# Fitting a nanobody to the strands and loops of an HTH Crp-type protein

The site on this HTH Crp-type domain-containing protein posed a problem of mixed chemistry. The target's Pro25, Phe29, Pro30 and Met103 offered nonpolar surface, while nearby Asn27, His33, Tyr44 and Arg43 carried polar or charged groups. A binder had to cover the former without stripping water from the latter and leaving them unpartnered.

Target sequence: MDLRENALKVLEDSKLIEDLKTFSPTNVFPSEHSILENRDYIRYLPFLLSGTVKVIGEDDNGNEILLYYIYPGETCIMSVLGALNDERSKVRAVVDETAEIMMIPVEKTQYLVTRYPSWSAFIFRLYHKRFEELLKMVNSIAFTKVDHRLEELLKSKSRHANSPELNVTHKQLADELGTAREVVSRLLKQMEKEGKLELGRNRIVLKK

Starting nanobody: EVQLVESGGGLVQAGGSLRLSCVASGITIDDDTSAWYRQPPGNERDWVATIDGDKKLYADSVKGRFTVSRDNAKNTLYLQMNSLEPEDTATYYCWDFREFIWGQGTLVTVSS

Structure prediction before any mutation:
């Protein structure tokens, strides 16, 4: 059973899956590829079959912040919202790890909503997941300092990589946290002194 | 107004080579993502190769035999196909990511 079939099983409806395969081409995109830019009109809904995608918001000053990751079996919920309302995107979506993506044409969104209760159920489950993640972010901003957010980010990356070893730079972490690289570097050194991790050249190894 | 036009298909013996071209008009393919797909007779359209900037990705079935490239001055995408096998017989399509548009295809037939 290939990874594509595993990701599609989340839809829980074989007829829906057959329709999607019929009208949705699949492509493989390298890391750093921009699937969706701010203020672009949405032409397709990306359904992730493998790899990972970052969804990035932008504040009024042009500073970028990571909103959430998209994993296999998920789609970009902002693309679904935009397609239903004929709106321009409010986020950027960028490939994090080389990704295989089924590209669902936006003109099929009304068809999917009207024909498949399973599609609507999938979308509501994804909205629920995104809402819970946004609540965590709001709580983190309101009640938790940058040091705690860095620790949570590292644990999250380790879980999804299934490895205590992370190949990330301090700049990448700072960009994702919306803070200065120097702040992240200082916090990582403090965590190393505390025995929570080991630092190396473009490498961070979490300790239990 | 936006068009992709494939060419270069034809009949070739197994082990032979062909180069496919895809000329874009109405869009600029520089810094865009472009891809080749193929549709074997009676089958679904399959991904073959993607080019995105300097990055090139290939389906496992064509790695080492096919090379995708781009000439930005001519607004043209290429697929160099070497060591062709009868299983490579298909209509080949180029595809543009931002416009979500296909060409009309060019038929490649590989005889044994």

Residues are numbered sequentially along each chain, not by an antibody scheme. All structures and outcomes here were predicted, and real binding may differ.

## Step 1: Thr33→Leu, Leu57→Tyr and Phe97→Glu

Together these changes ranked far higher than the start, and the variant became the current lead. In CDR1, Leu33 still lay against the target's Phe29 and His33, without threonine's hydrogen bond to the histidine. In CDR2, Tyr57 kept contact with the target's Val28 and Pro30, exchanging Phe29 for Thr98. In CDR3, Glu97 gave up contact with Ile35 but formed hydrogen bonds to the target's His33 and Tyr44, which phenylalanine could not do. The binder's Thr50 also traded a hydrogen bond to the Val28 backbone for packing against Asn27. No single change could be credited.

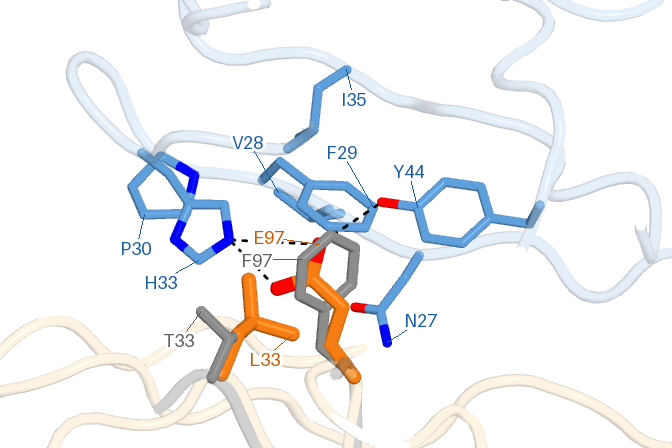
Phe97→Glu and Thr33→Leu near the target's Phe29, His33 and Tyr44, with old side chains gray, new ones orange and target residues blue. Each close-up shows one of several predicted models, with close polar atoms joined by dashes; only those that persist from model to model count as bonds in the text.

## Step 2: Glu99→Ala

This CDR3 change was predicted to be deleterious. Glu99 had formed a salt bridge with the target's Arg43, whereas alanine made no lasting contact. The charge pair appeared to be worth having, and glutamate stayed.

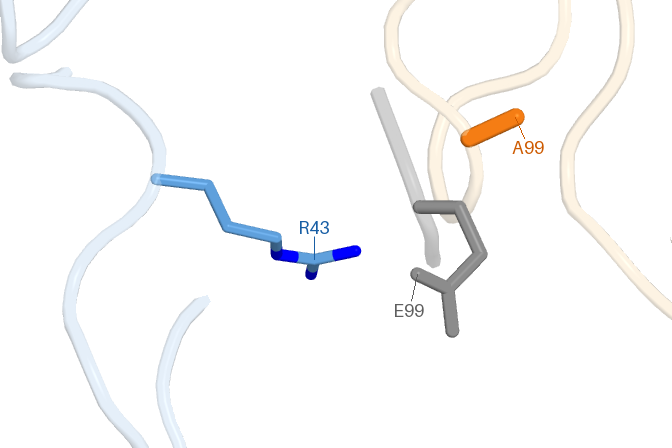
Glu99→Ala beside the target's Arg43.

## Step 3: Glu97→Asp

The aspartate variant ranked far below the current lead and could not be placed reliably on the target. It kept the charge but was one methylene shorter, perhaps too short to reach the target's His33 and Tyr44 as glutamate had.

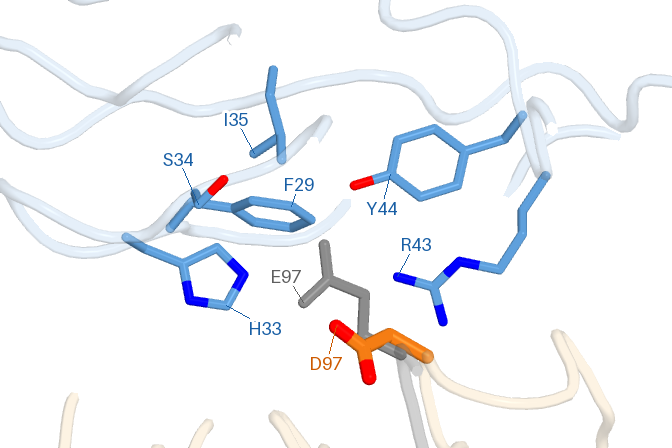
Glu97→Asp with the target's Phe29, His33 and Tyr44.

## Step 4: Glu97→Arg

Arginine was predicted to be strongly deleterious, leaving the binding geometry uncertain. It replaced a hydrogen-bond acceptor with a longer, positively charged donor, probably a poor partner for the target's His33 and Tyr44. Glu97 was retained.

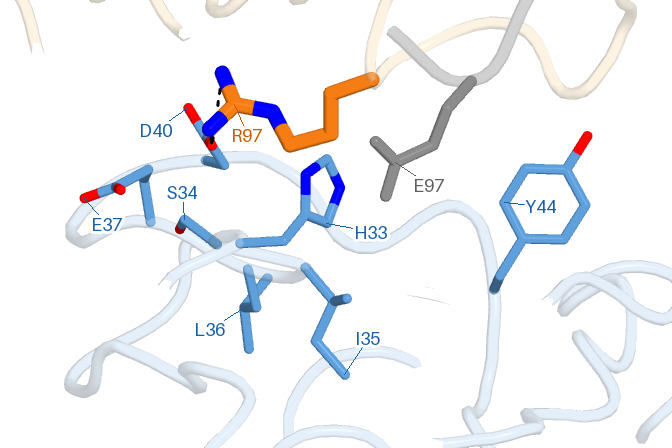
Glu97→Arg near the target's His33, Ile35 and Tyr44.

## Step 5: Leu33→Phe, Asp52→Glu and Phe100→Ser

This combination ranked far lower and gave no dependable model of the complex. It enlarged the side chain facing the target's Phe29, lengthened the CDR2 acid bonded to its His33, and removed a CDR3 ring that had touched its Pro25, Arg43, Tyr44, Met103 and Pro105. Any of these could have been responsible.

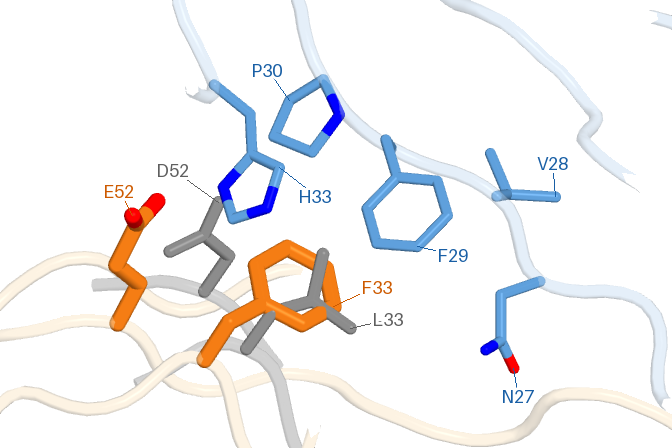
Leu33→Phe and Asp52→Glu by the target's Phe29, Pro30 and His33.

## Step 6: Leu33→Phe, Glu99→Tyr and Phe100→Leu

The predicted effect was strongly deleterious, and the nanobody's placement was unresolved. Besides adding bulk at binder position 33, the changes removed the charge paired with the target's Arg43 and swapped a broad ring for a smaller aliphatic group. Their separate costs could not be read from this step.

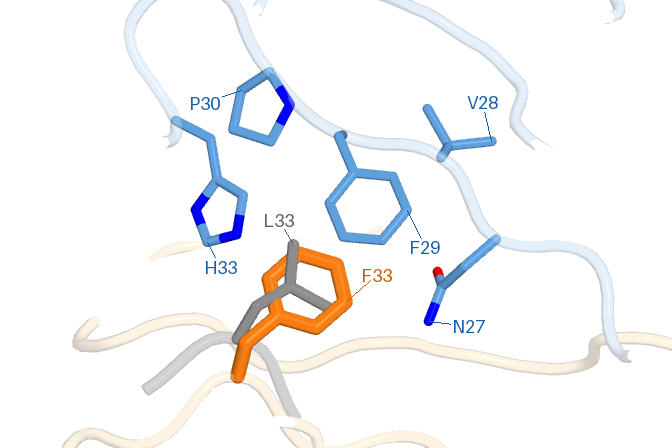
Leu33→Phe among the target's Phe29, Pro30 and His33.

## Step 7: Trp95→Tyr

Tyrosine at this CDR3 position ranked far lower, with no trustworthy docking. Tryptophan had rested against the target's Met103. Tyrosine remained aromatic, but may have carried its hydroxyl into a largely nonpolar spot where it lacked a partner.

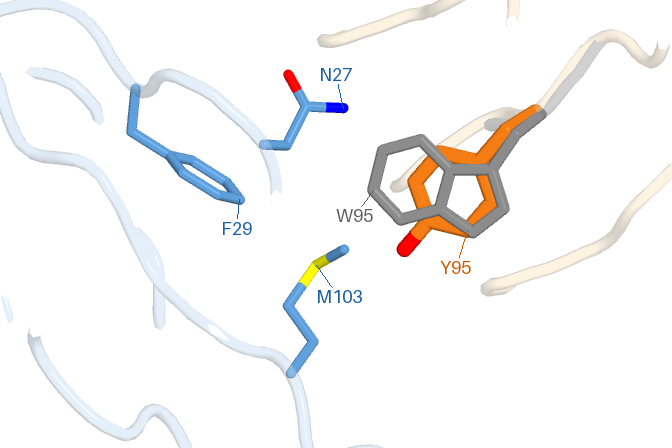
Trp95→Tyr, laid onto the earlier design's pose, with the target's Asn27, Phe29 and Met103.

## Step 8: Leu33→Ile, Thr50→Ser and Tyr57→Ser

These changes were jointly predicted to be strongly deleterious, and the complex became ill defined. Isoleucine altered the branching beside the target's Phe29, Ser50 lacked threonine's methyl near Asn27, and Ser57 had no ring to cover Val28 and Pro30. Lost nonpolar contact was a plausible cause, though it could not be assigned to one position.

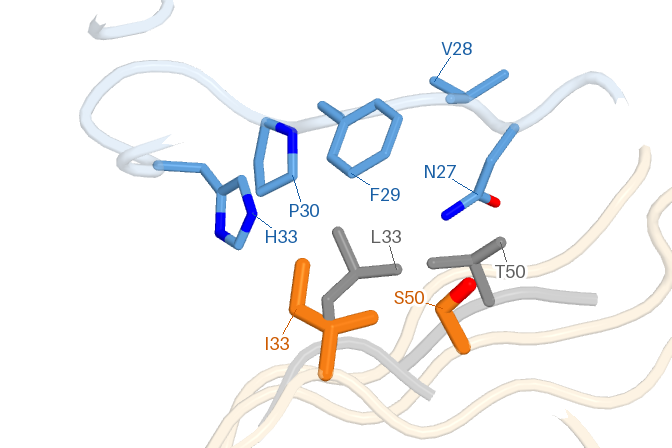
Leu33→Ile and Thr50→Ser near the target's Asn27, Phe29 and His33.

## Step 9: Asp52→Ser

Serine was predicted to be beneficial and was carried into a new current lead. It kept the contact with the target's Pro30 but lost aspartate's hydrogen bond to His33, so the contacts alone did not explain the gain. Possibly a small neutral group was cheaper to bury, with the binder's Glu97 already partnering that histidine.

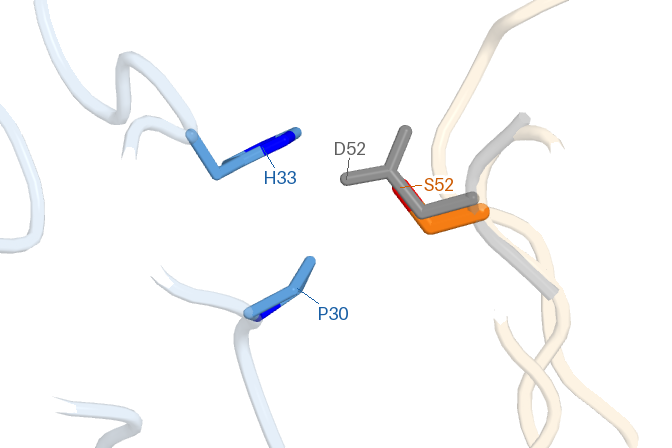
Asp52→Ser next to the target's Pro30 and His33.

## Step 10: Ala35→Met

This CDR1 variant ranked far below the current lead, and its orientation on the target was in doubt. Alanine had only grazed the target's Asn27. So light a contact need not mean spare room, and methionine may have crowded the asparagine, which was hydrogen-bonded to the binder's Tyr37, Trp47 and Thr50.

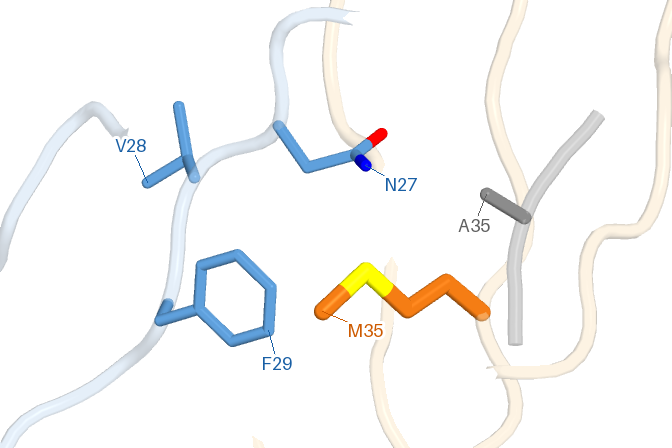
Ala35→Met facing the target's Asn27, Val28 and Phe29.

## Step 11: Asp30→Ser, Leu33→Phe and Glu99→Ala

A much lower ranking followed, without a credible binding arrangement. The binder's Asp30 had made no persistent contact, whereas its Leu33 had touched the target's Phe29 and His33. Removing Glu99, the partner of Arg43, had already been unfavorable alone, but the other changes may have added to the loss.

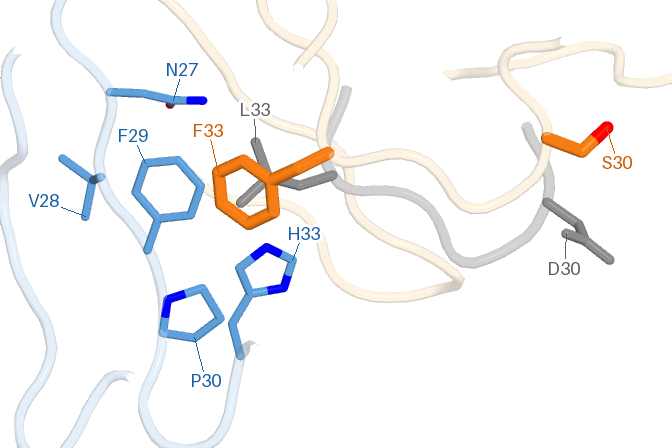
Leu33→Phe and Asp30→Ser with the target's Phe29, Pro30 and His33.

## Step 12: Leu33→Ile

On its own, this exchange of isomers was predicted to be strongly deleterious. Isoleucine still touched the target's Phe29 and His33, but the binder's Glu97 no longer packed against the target's Tyr44. Branching closer to the backbone may have disturbed the local fit, although the contacts changed little for so large a fall.

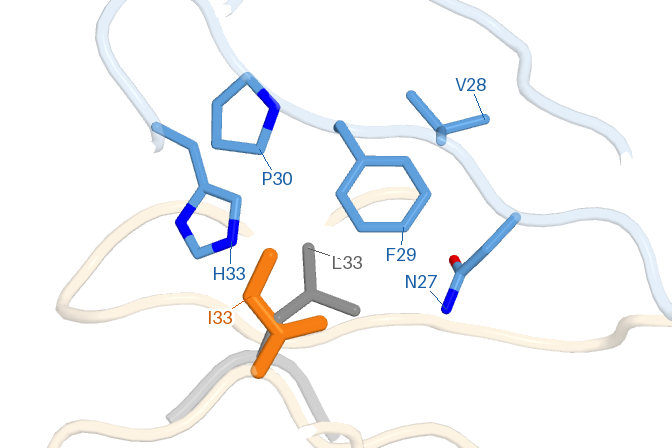
Leu33→Ile against the target's Phe29 and His33.

## Step 13: Lys55→Arg

This CDR2 change was predicted to be neutral, and lysine was kept. Both side chains touched the target's Pro30, suggesting that either long, positively charged residue could serve.

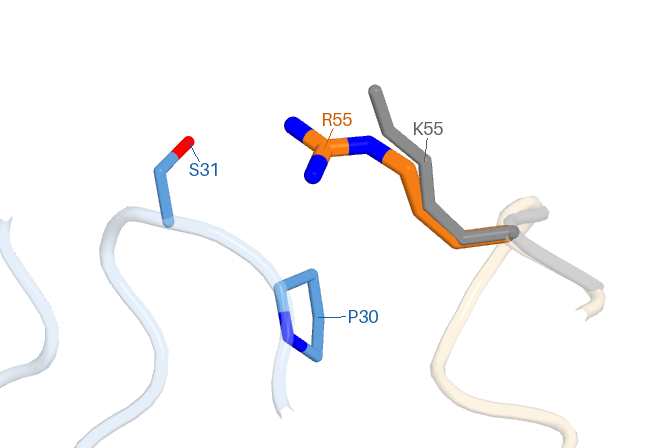
Lys55→Arg near the target's Pro30 and Ser31.

## Step 14: Leu33→Phe

Phenylalanine alone ranked far lower and left the nanobody without a well-defined position. The space leucine filled beside the target's Phe29 and His33 apparently suited neither a rigid ring nor isoleucine's shape. This change could by itself have accounted for steps 5, 6 and 11, which therefore said little about their other changes.

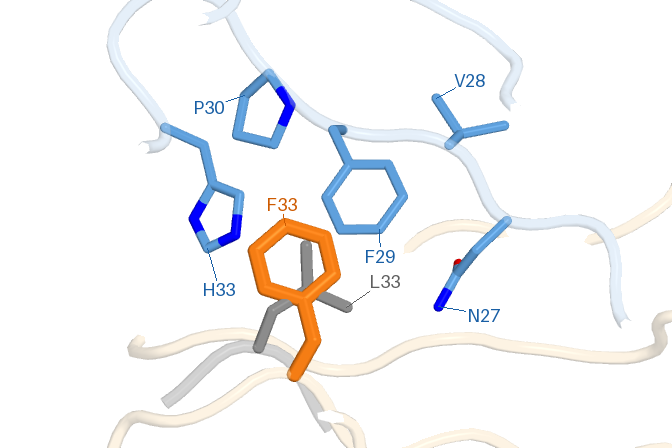
Leu33→Phe beside the target's Phe29 and His33.

## Step 15: Ser52→Phe

The change was predicted to be strongly deleterious. The ring touched the target's His33 as well as Pro30, and the binder's framework Glu44 gained contact with the target's Lys21. However, the binder's Glu99 lost its salt bridge to Arg43, and its Phe100 parted from Pro25. The added bulk seemed to shift the nanobody at the expense of its CDR3 contacts.

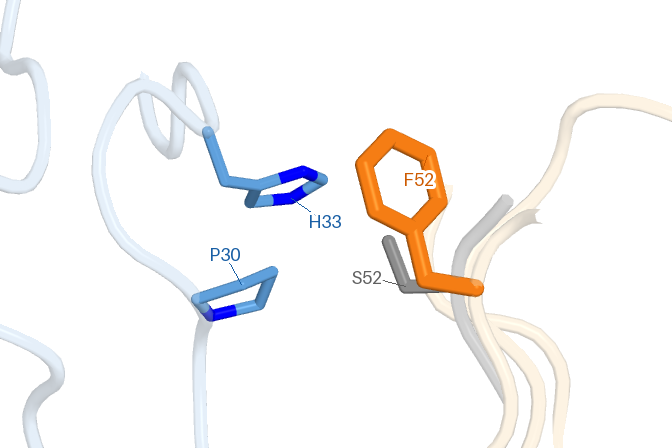
Ser52→Phe with the target's Pro30 and His33.

## Step 16: Thr50→Tyr

Tyrosine ranked far lower here, and no reliable complex emerged. Threonine had both hydrogen-bonded to the target's Asn27 and nestled against it. Tyrosine's hydroxyl lies much farther from the backbone, and its ring was probably too large for that space.

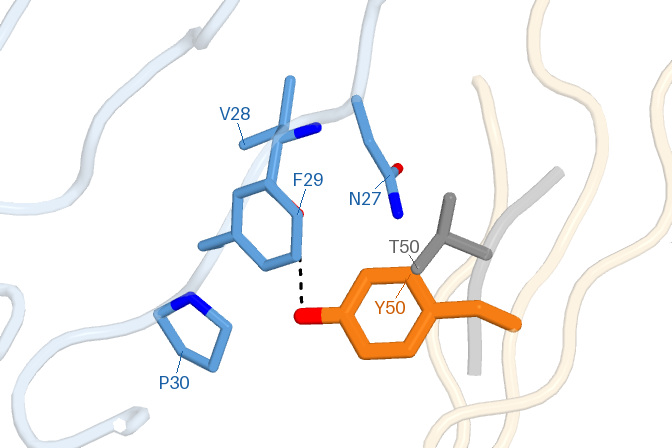
Thr50→Tyr by the target's Asn27 and Val28.

## Step 17: Trp95→Phe

Phenylalanine was predicted to be beneficial, and this variant became the current lead. Like tryptophan, it lay against the target's Met103, while the binder's Glu97 stopped packing against the target's His33 but kept that hydrogen bond. The contacts offered no clear reason for the gain. A compact, wholly nonpolar ring may have fitted best, consistent with the poor result for tyrosine, which differs only by its hydroxyl.

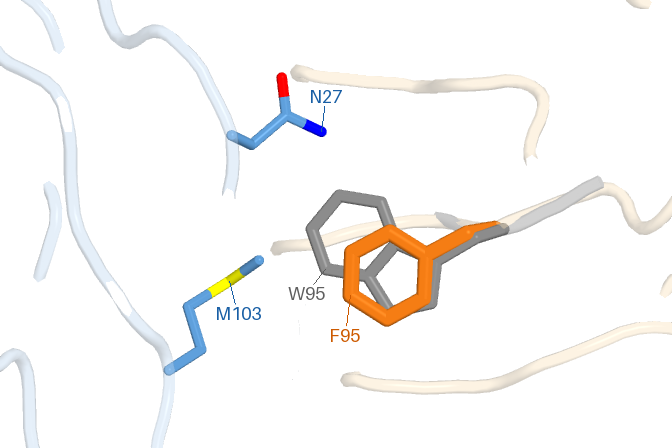
Trp95→Phe near the target's Asn27 and Met103.

## Step 18: Tyr57→Asn

Asparagine ranked far below the current lead, with the mode of binding left unclear. Tyrosine had covered the target's Val28 and Pro30, and a short polar amide probably could not replace that nonpolar contact. Tyr57 stayed.

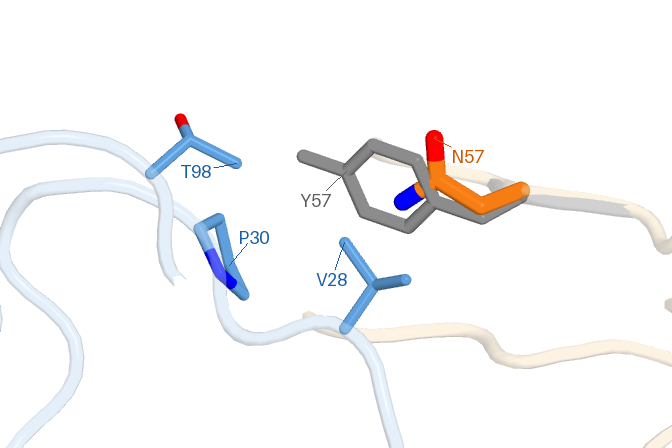
Tyr57→Asn, laid onto the earlier design's pose, with the target's Val28, Pro30 and Thr98.

## The resulting design

The best design overall came from step 17 and carried Thr33→Leu, Asp52→Ser, Leu57→Tyr, Trp95→Phe and Phe97→Glu. It ranked far higher than the start, and its interface was predicted with confidence.

Final nanobody: EVQLVESGGGLVQAGGSLRLSCVASGITIDDDLSAWYRQPPGNERDWVATISGDKKYYADSVKGRFTVSRDNAKNTLYLQMNSLEPEDTATYYCFDEREFIWGQGTLVTVSS

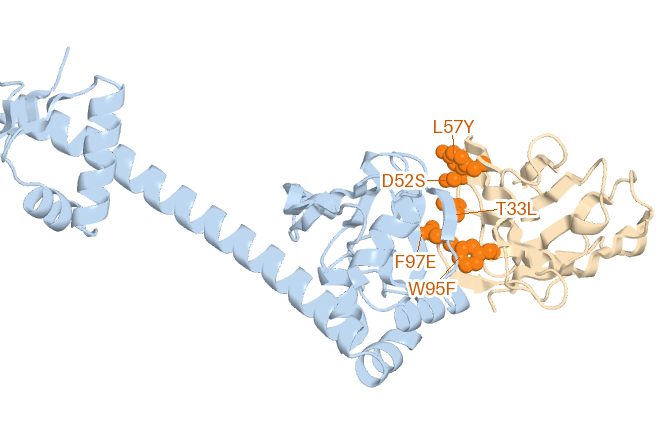
The final complex, with the target pale blue, the binder pale orange and side chains that differ from the start as orange spheres.

## What this target asks of a binder

The predictions favored closely fitted nonpolar groups: the binder's Leu33 against the target's Phe29 and His33, Tyr57 over Val28 and Pro30, and Phe95 against Met103. They also favored glutamate at binder position 97, reaching the target's His33 and Tyr44, and at 99, paired with Arg43. Small residues suited binder positions 35, 50 and 52, while 55 accepted lysine or arginine.

In the final model, the binder's Tyr37, Trp47 and Thr50 hydrogen-bonded to the target's Asn27, and its Phe100 and Trp102 met Pro25, with Phe100 extending to Met103 and Pro105. Of these, only Thr50 was tested alone.

The predictions disfavored bulk at binder positions 35, 50 and 52, isoleucine or phenylalanine at 33, a short polar residue at 57, tyrosine at 95, a shortened or reversed charge at 97, and loss of the acid at 99.